Design review of a nanobody against a Eubacteriales topoisomerase

A loop tyrosine, approached by both CDR1 and CDR2 of the starting nanobody, is the most distinctive residue of this site. The target is a topoisomerase from Eubacteriales, possibly a single domain of it. All structures and outcomes here are computed predictions, untested by experiment.

Target sequence: MPTKRSGPLVGKCPKCGNNIVLKKSFYGCSNYPECTFTLAEHFRKKKLTKTNVKELLEGKETLVKGIKTKDTQLIHATMIGLQHCKI

Starting nanobody: EVQLVESGGGLVQPGRSLTLSCAASGFTSDYPHAGWYRQAPGKQRELVAAIMGDDPHYADSVKGRFTISRDNAKNSIYLQMNSLRPEDTALYYCARQYWEDVVQEMVWGQGTQVTVSS

The two are predicted to dock like this:
């Protein structure tokens, strides 16, 4: 069975299967530098929730609410895995 | 367009030093990973040094001899190579990560040759 790494566990790396952890300002693979997978903490200046990040790492849809546009409007985006977003 | 340009390679005698530079252009966001890789003839490309934030990492074969650094004001990373050995002979590549939305992408330079020979 794989051994979990101590510290703040977020999910599994989609590239290599090792744990993803929160670093100072982004999520990174615990197998760095052998695996350089990272995930930004923000999407369009909106901080991703723990649920958003977990769902993205699992390849699921996740809803990001409250994205501020240039016109100060709030919109939603649905991110589908690590590929694309829908507004 | 994003680009990386390496410089500083050359032919040197064993025991000498070189500084490699990697200038980045076209990047609009910060980056989590930058690194120097090398490939000798007939071998696979290998990591030499990496930096994430202010956190350097080195291959065992270069620890104590090479130092990676970055200068965010000049949008550059460097590799100081001291006490060079013939086995350090390789094509050296700079690589830098950036995010497209939340997902990382990797950009590579064309490489700069380092040859260490008597």
């Amino acid at each position: 069975m794989p051994t979990k790494r101590s510290g703040p566990l977020v999910g599994k790396c989609p590239k290599c299967g090792n744990n993803i952890v929160l670093k100072k300002s982004f999520y990174g693979c615990s197998n760095y530098p052998e695996c350089t997978f990272t995930l930004a903490e923000h999407f369009r200046k909106k901080k991703l929730t723990k649920t958003n990040v977990k769902e993205l790492l699992e390849g699921k849809e996740t809803l990001v609410k409250g994205i501020k546009t240039k016109d100060t409007q709030l919109i939603h985006a649905t991110m589908i895995g690590l590929q694309h977003c829908k507004i | 367009e994003v680009q990386l340009v390496e410089s500083g390679g050359g032919l040197v005698q064993p025991g000498r030093s070189l500084t490699l530079s990697c200038a980045a252009s076209g990047f609009t966001s910060d980056y989590p990973h930058a690194g120097w890789y090398r490939q000798a003839p007939g071998k696979q490309r290998e990591l030499v040094a990496a930096i994430m934030g202010d956190d350097p990492h080195y291959a065992d074969s270069v620890k104590g001899r090479f130092t990676i650094s970055r200068d965010n004001a000049k949008n550059s990373i460097y590799l100081q190579m001291n006490s060079l050995r013939p086995e350090d002979t390789a094509l050296y590549y700079c690589a830098r990560q950036y995010w497209e939305d939340v997902v990382q992408e990797m950009v590579w330079g064309q490489g700069t040759q380092v040859t260490v020979s008597s």

Numbering runs sequentially along each chain, without an antibody scheme, and mutated residues always belong to the binder. The loop tyrosine is target Tyr32, not to be confused with binder Pro32. CDR3 lies along target Thr36 to Arg44 and reaches Met79 and Leu82. Each mutant is built from and compared with the baseline, the best design so far.

1. Met52 to Tyr and His57 to Tyr alter CDR2, where the methionine touches target Lys23, Phe26 and Tyr32, and the histidine target Tyr32 and Pro33. Predicted binding is about the same, and the baseline stays. Tyr52 adds target Thr38 and a hydrogen bond to the Cys29 backbone, but Tyr57 only grazes target Tyr32, so gain and loss may cancel.

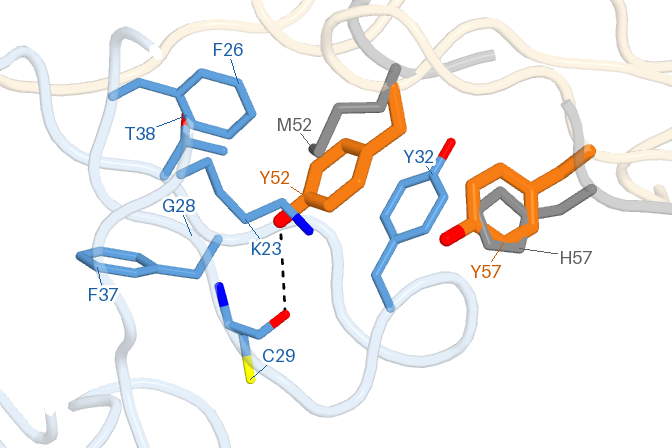
Met52 to Tyr and His57 to Tyr near target Phe26, Cys29 and Tyr32, with old side chains gray, new ones orange and target residues blue. Here and below, any dashes link polar atoms that lie close in one sampled model; the text counts only contacts that most of the models share.

2. Trp99 to Leu and Asp101 to Trp alter CDR3. The tryptophan lies against target Phe26, Leu39 and Ala40 and hydrogen-bonds to Thr38, while the aspartate touches target Phe43 and pairs with Arg44. The modelled interaction gets weaker. No reliable pose emerges to explain why.

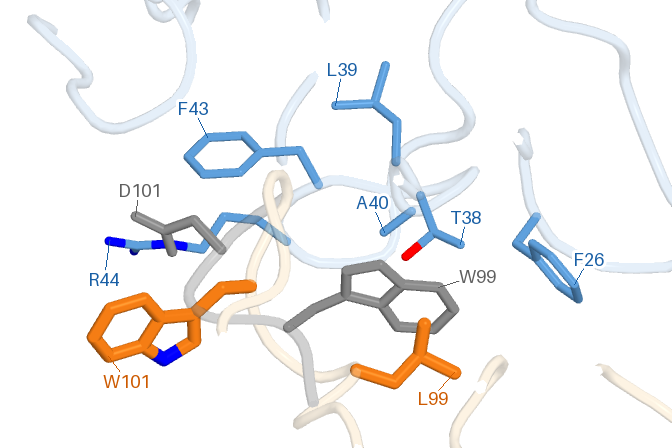
Trp99 to Leu and Asp101 to Trp near target Phe26, Thr38 and Arg44.

3. Ala34 to Tyr enlarges a CDR1 residue that just brushes target Tyr32, and His57 to Leu replaces the ring against target Tyr32 and Pro33. This mutant is predicted to bind worse. Its placement is uncertain, leaving the cause open.

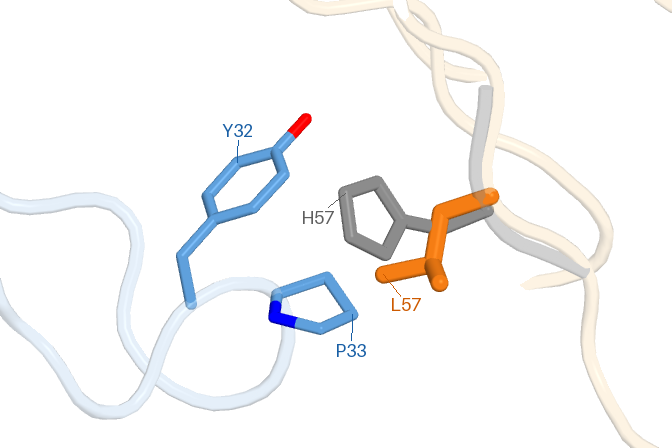
His57 to Leu, laid onto the baseline pose, beside target Tyr32 and Pro33.

4. Pro32 to His replaces a CDR1 contact with target Phe26 and Thr38, again alongside Ala34 to Tyr. The modelled interaction weakens, with no dependable pose. The shared Tyr34 may be too bulky, but it is never tested alone.

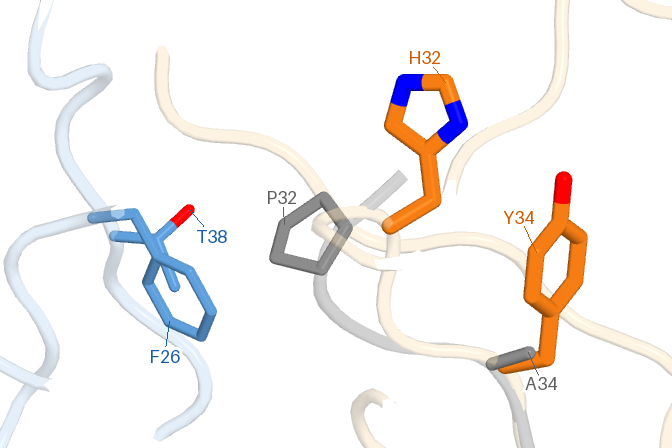
Pro32 to His and Ala34 to Tyr, laid onto the baseline pose, near target Phe26 and Thr38.

5. Gly53 to Asp changes a CDR2 position with no steady contact, and Val103 to Phe a CDR3 position touching target Leu82. The mutant is predicted to bind better and becomes the baseline. Asp53 meets target Phe26, while Phe103 spreads over target Leu39, Leu56, Gly81 and Leu82. Covering that hydrophobic patch plausibly helps, though either mutation could contribute.

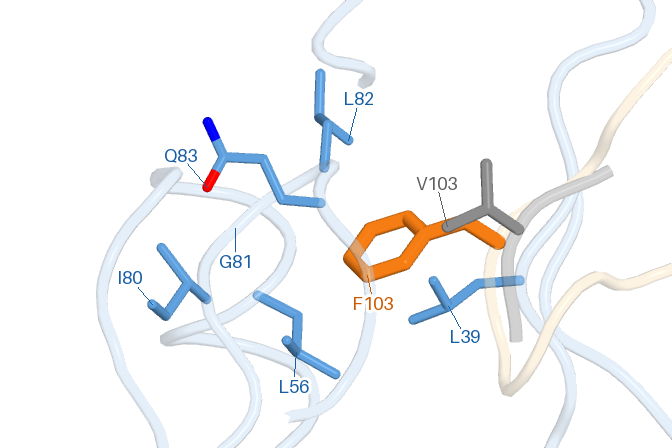
Val103 to Phe among target Leu39, Leu56, Gly81 and Leu82.

6. His33 to Tyr replaces a CDR1 residue that touches target Thr36 and hydrogen-bonds to target Tyr32; Gln104 to Pro replaces a CDR3 residue now resting on target Phe37 and Thr38. The modelled interaction gets stronger, and both are kept. Each retains its neighbors, though the histidine's hydrogen bond goes, and binder Met52 gains target Thr36 and Thr38. Proline may steady CDR3 in a suitable shape.

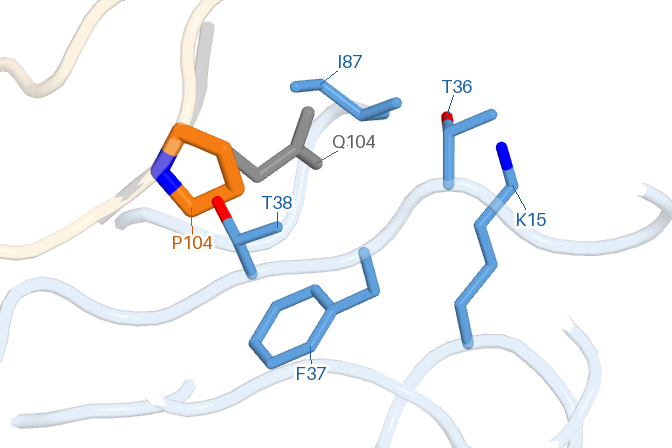
Gln104 to Pro beside target Phe37 and Thr38.

7. Tyr31 to Asp in CDR1 and Glu105 to Lys in CDR3 change residues without steady contacts, while Asp101 to Gly removes a side chain touching target Phe43. Predicted binding is better, and all three carry forward. Asp31 makes no steady contact, Gly101 grazes target Ala40 and Lys105 grazes target His84, so the contacts do not explain the gain.

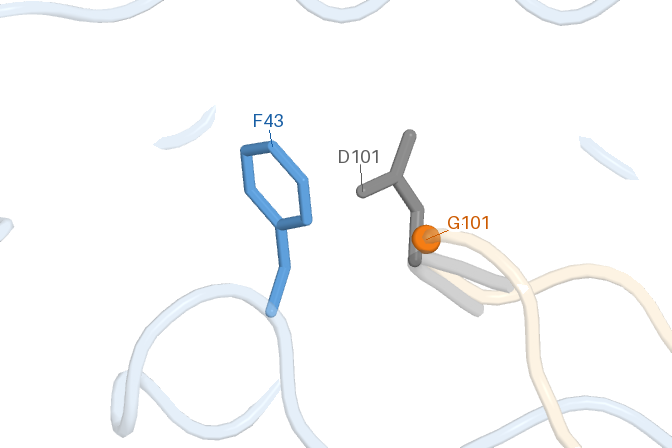
Asp101 to Gly near target Phe43.

8. Asp53 to Gly, Trp99 to Phe and Gly101 to Glu come together. Asp53 now hydrogen-bonds to the target's Lys24 backbone and Trp99 to its Thr38, while Gly101 makes little contact. The modelled interaction is essentially unchanged, and the baseline stays. Both bonds go, but Phe99 keeps the tryptophan's packing partners and Glu101 reaches target Phe43. Aromatic packing may matter more at 99 than the hydrogen bond.

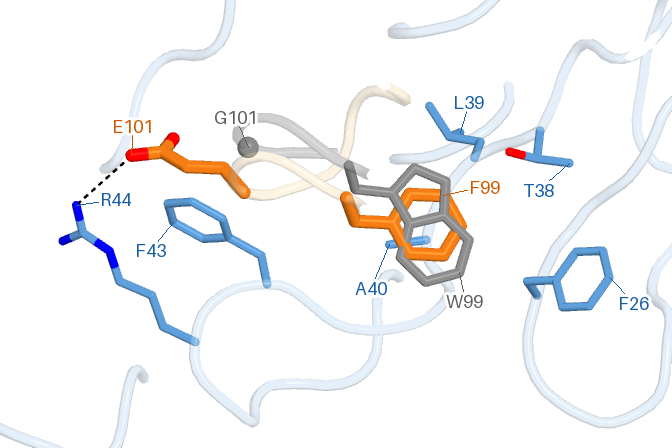
Trp99 to Phe and Gly101 to Glu near target Phe26, Thr38 and Phe43.

9. Met52 to Phe changes a residue spanning target Lys23, Phe26, Tyr32, Thr36 and Thr38. Gln97 to Leu, in CDR3, changes one that hydrogen-bonds to target Thr38 and the Thr36 backbone. The mutant is predicted to bind far worse. Phe52 keeps most of its packing, but leucine can form neither bond. Since an earlier baseline tolerates Tyr52, losing the amide is the likelier cause.

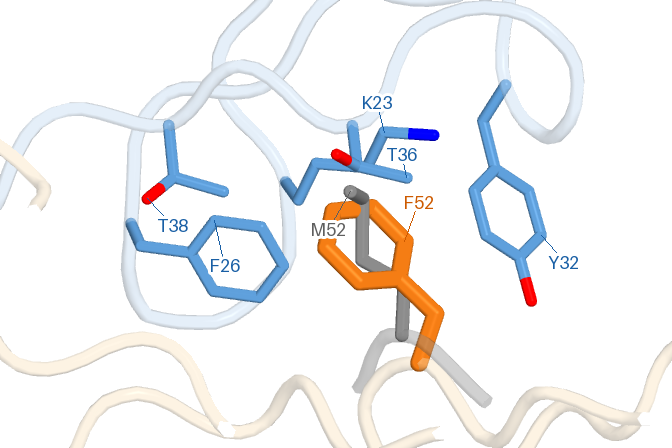
Met52 to Phe among target Lys23, Phe26 and Tyr32.

10. Pro32 to Trp and Met52 to Thr replace two residues that both touch target Phe26 and Thr38. The modelled interaction gets much weaker. Trp32 lies on target Ser25 and Phe26, and Thr52 reaches only target Tyr32. Threonine seems too short to span this surface, and tryptophan may fit poorly in the proline's place.

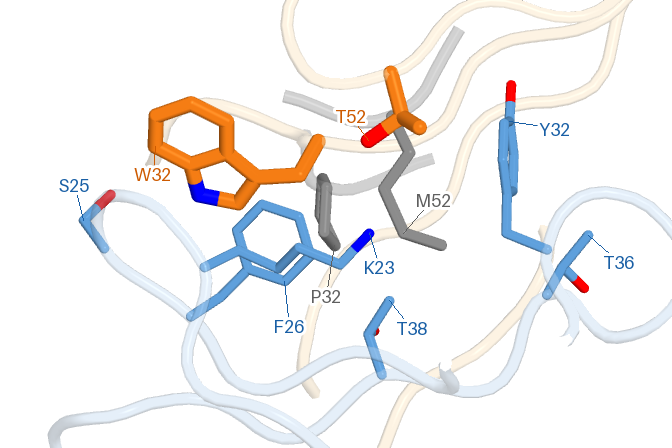
Met52 to Thr and Pro32 to Trp near target Ser25, Phe26 and Tyr32.

11. Pro32 to Met revisits the contact with target Phe26 and Thr38, while Ala50 to Phe enlarges a CDR2 residue whose backbone hydrogen-bonds to target Tyr32. Predicted binding is far worse. Met32 has no steady partner. Phe50 touches target Tyr32 and Thr36, but the hydrogen bonds to that tyrosine shift from binder positions 50 and 52 to Asp55 and His57, suggesting crowding.

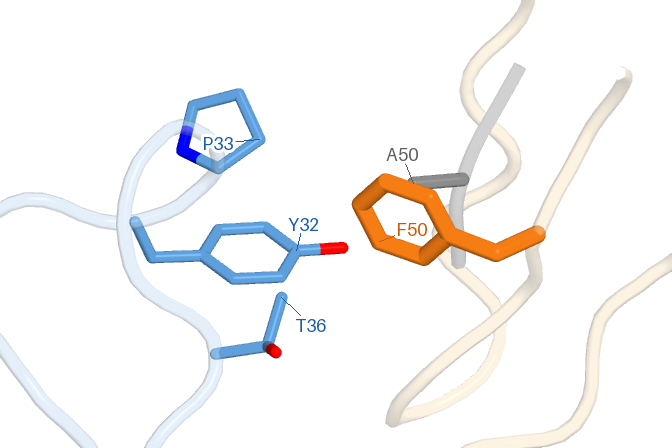
Ala50 to Phe beside target Tyr32, Pro33 and Thr36.

12. Tyr33 to Asn and Ala50 to Trp change two residues against target Tyr32, the first also touching Thr36. A much weaker modelled interaction follows. Trp50 takes over both partners, while Asn33 merely skims target Phe26 and Thr38. A ring at 50 apparently cannot stand in for one at 33.

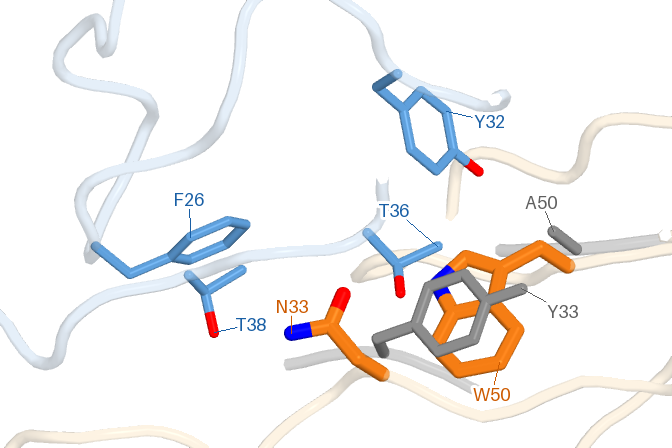
Tyr33 to Asn and Ala50 to Trp around target Tyr32 and Thr36.

13. Phe103 to Val and Pro104 to Gln restore starting residues. The phenylalanine covers target Leu39, Leu56 and Gly81, and the proline target Phe37 and Thr38. This mutant is predicted to bind much worse. Val103 reaches only target Leu82, and Gln104 only target Thr38, which supports the value of this pair's hydrophobic packing without separating their shares.

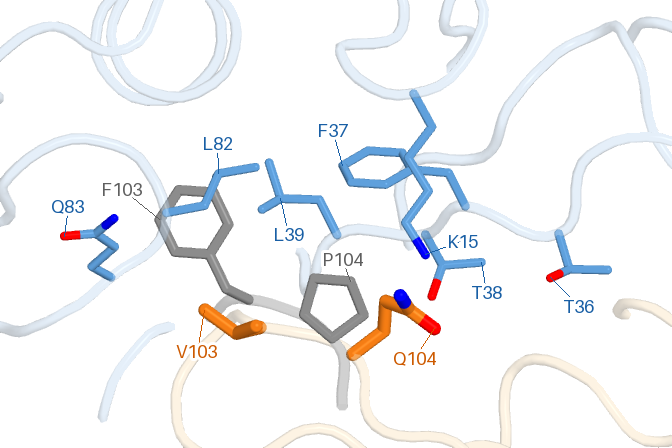
Phe103 to Val and Pro104 to Gln near target Phe37, Leu39 and Leu82.

14. Trp99 to Tyr and Phe103 to Leu shrink two aromatic residues that share target Leu39. The modelled interaction weakens sharply. Tyr99 keeps the hydrogen bond to target Thr38 but, unlike Phe99, loses target Phe26. Leu103 trades target Leu39, Leu56 and Gly81 for Phe37 and Leu82. Either loss of packing could be responsible.

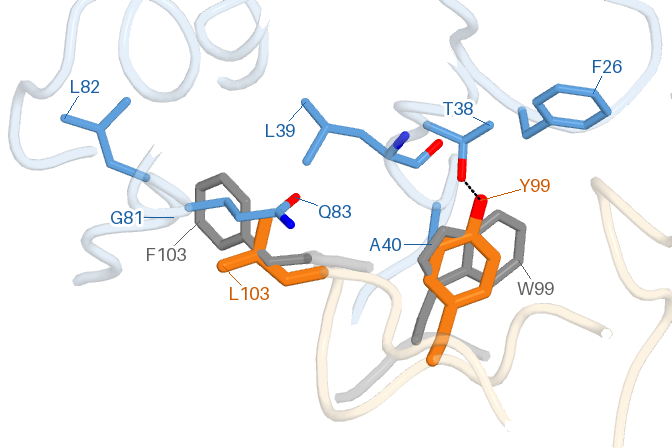
Phe103 to Leu and Trp99 to Tyr near target Phe26, Leu39 and Leu82.

15. Asp53 to Trp and Asp55 to Trp alter CDR2, where the first aspartate bonds to the target's Lys24 backbone and the second uses its own backbone to bond to target Tyr32. The mutant is predicted to bind worse. Trp53 rests on target Ser25, Trp55 hardly reaches target Tyr32, and binder Ala50 and Met52 lose their bonds to that tyrosine. The added bulk probably displaces the loop.

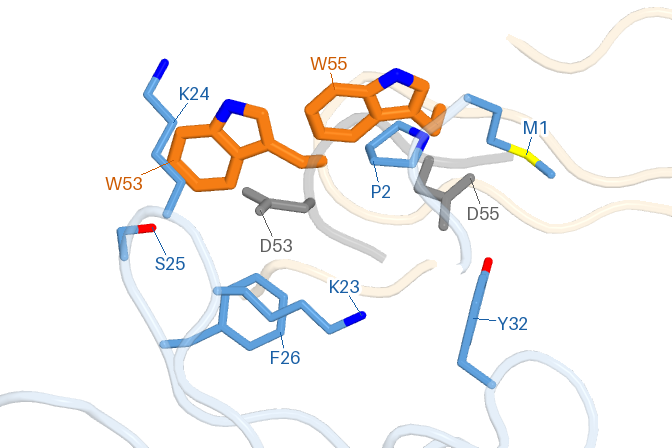
Asp53 to Trp and Asp55 to Trp near target Lys24, Ser25 and Tyr32.

16. Pro32 to Tyr, Pro56 to Trp and Val102 to His involve every CDR. Pro32 touches target Phe26 and Thr38, and Pro56 brushes target Tyr32. Val102 sits among target Phe43, Leu48 and Met79, with a backbone hydrogen bond to Ala40. Predicted binding is far worse, and the pose is unresolved. A polar ring may suit the valine's hydrophobic pocket poorly, but either proline could also matter.

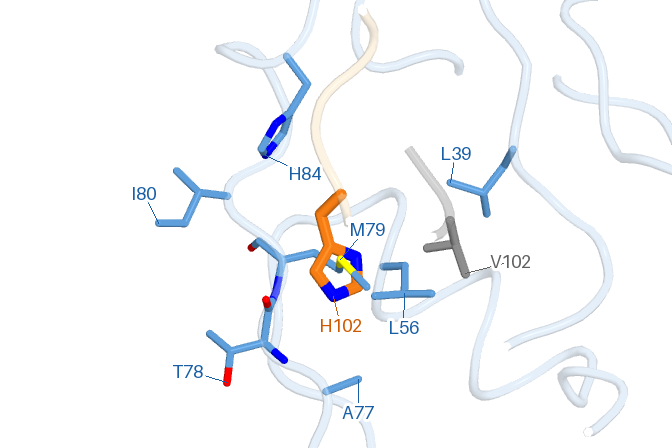
Val102 to His, laid onto the baseline pose, near target Leu39, Leu56 and Met79.

17. Gln97 to Tyr replaces the amide bonded to target Thr36 and Thr38, and Pro104 to Ser the ring on target Phe37 and Thr38. The modelled interaction gets far weaker. Tyr97 bonds to target Thr36 and Ser104 to target Thr38, but the proline's packing goes, as do the Thr38 bonds from binder positions 97 and 99. The new polar contacts seem unable to compensate.

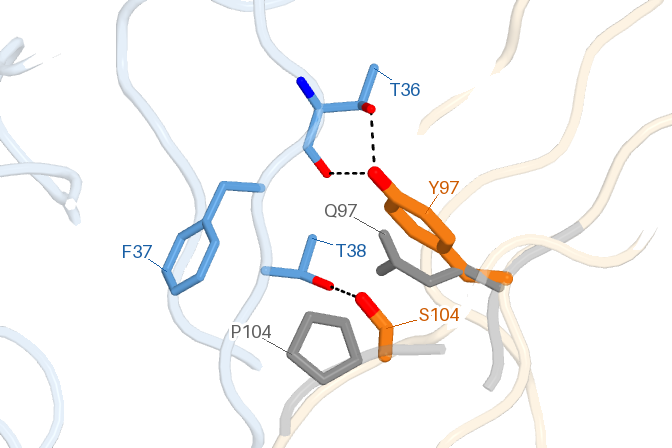
Gln97 to Tyr and Pro104 to Ser beside target Thr36, Phe37 and Thr38.

18. Pro32 to His and Trp99 to Tyr change residues sharing target Phe26 and Thr38, and Gly101 to Ser one grazing target Ala40. The mutant is predicted to bind much worse. His32 loses target Thr38, Tyr99 again loses target Phe26, and Ser101 stays peripheral. Poorer coverage of those two target residues is a plausible cause.

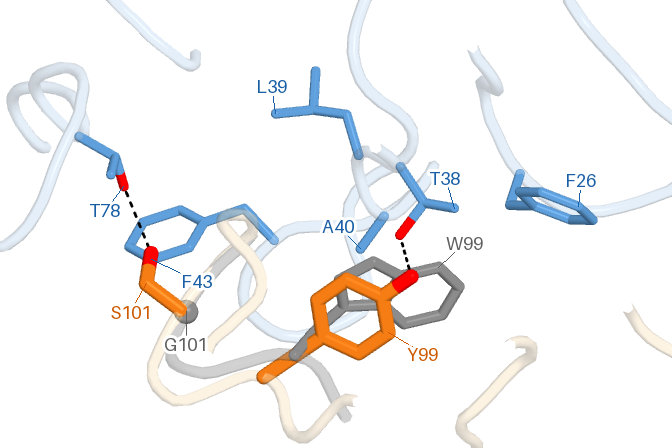
Trp99 to Tyr and Gly101 to Ser near target Phe26, Thr38 and Ala40.

19. Asp53 to Glu and Asp55 to Val change the residues hydrogen-bonded to target Lys24 and Tyr32, respectively. The modelled interaction holds about level, and the baseline stays. Glu53 bonds to target Ser25 instead, and Val55 only brushes target Tyr32. These positions appear to tolerate moderately sized replacements.

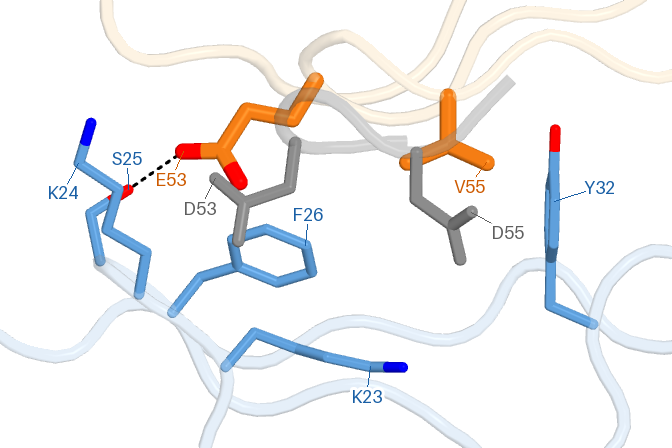
Asp53 to Glu and Asp55 to Val near target Lys24, Ser25 and Tyr32.

The best design is mutant 7, which has a confidently modelled interface and is predicted to bind far better than the start. It carries Tyr31 to Asp, His33 to Tyr, Gly53 to Asp, Asp101 to Gly, Val103 to Phe, Gln104 to Pro and Glu105 to Lys.

Final nanobody: EVQLVESGGGLVQPGRSLTLSCAASGFTSDDPYAGWYRQAPGKQRELVAAIMDDDPHYADSVKGRFTISRDNAKNSIYLQMNSLRPEDTALYYCARQYWEGVFPKMVWGQGTQVTVSS

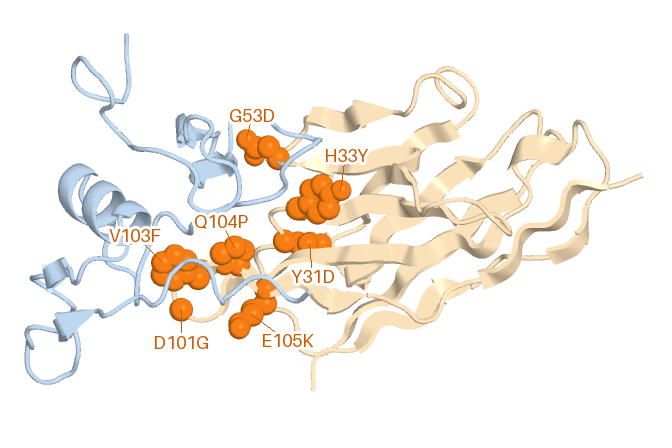
The final complex, with the target pale blue, the binder pale orange and side chains that differ from the start as orange spheres.

The predictions favor a CDR3 that fits the target's hydrophobic surface: binder Val102 among target Phe43, Leu48 and Met79, Phe103 over target Leu39 and Leu56, and Pro104 on target Phe37. Beside these, they favor Gln97 hydrogen-bonding to target Thr36 and Thr38, and an aromatic at 99, Trp or possibly Phe, that reaches target Phe26. Around target Tyr32 they favor a small Ala50, an aromatic Tyr33 and a long side chain such as Met52, with the binder's compact Pro32 on target Phe26 and Thr38.

Binder positions 53, 55 and 101 look more forgiving. The predictions argue against bulk at 32, 34 and 50, paired tryptophans at 53 and 55, and smaller side chains at 52 and 103. Every mutant combines mutations, so each single-position preference remains an inference.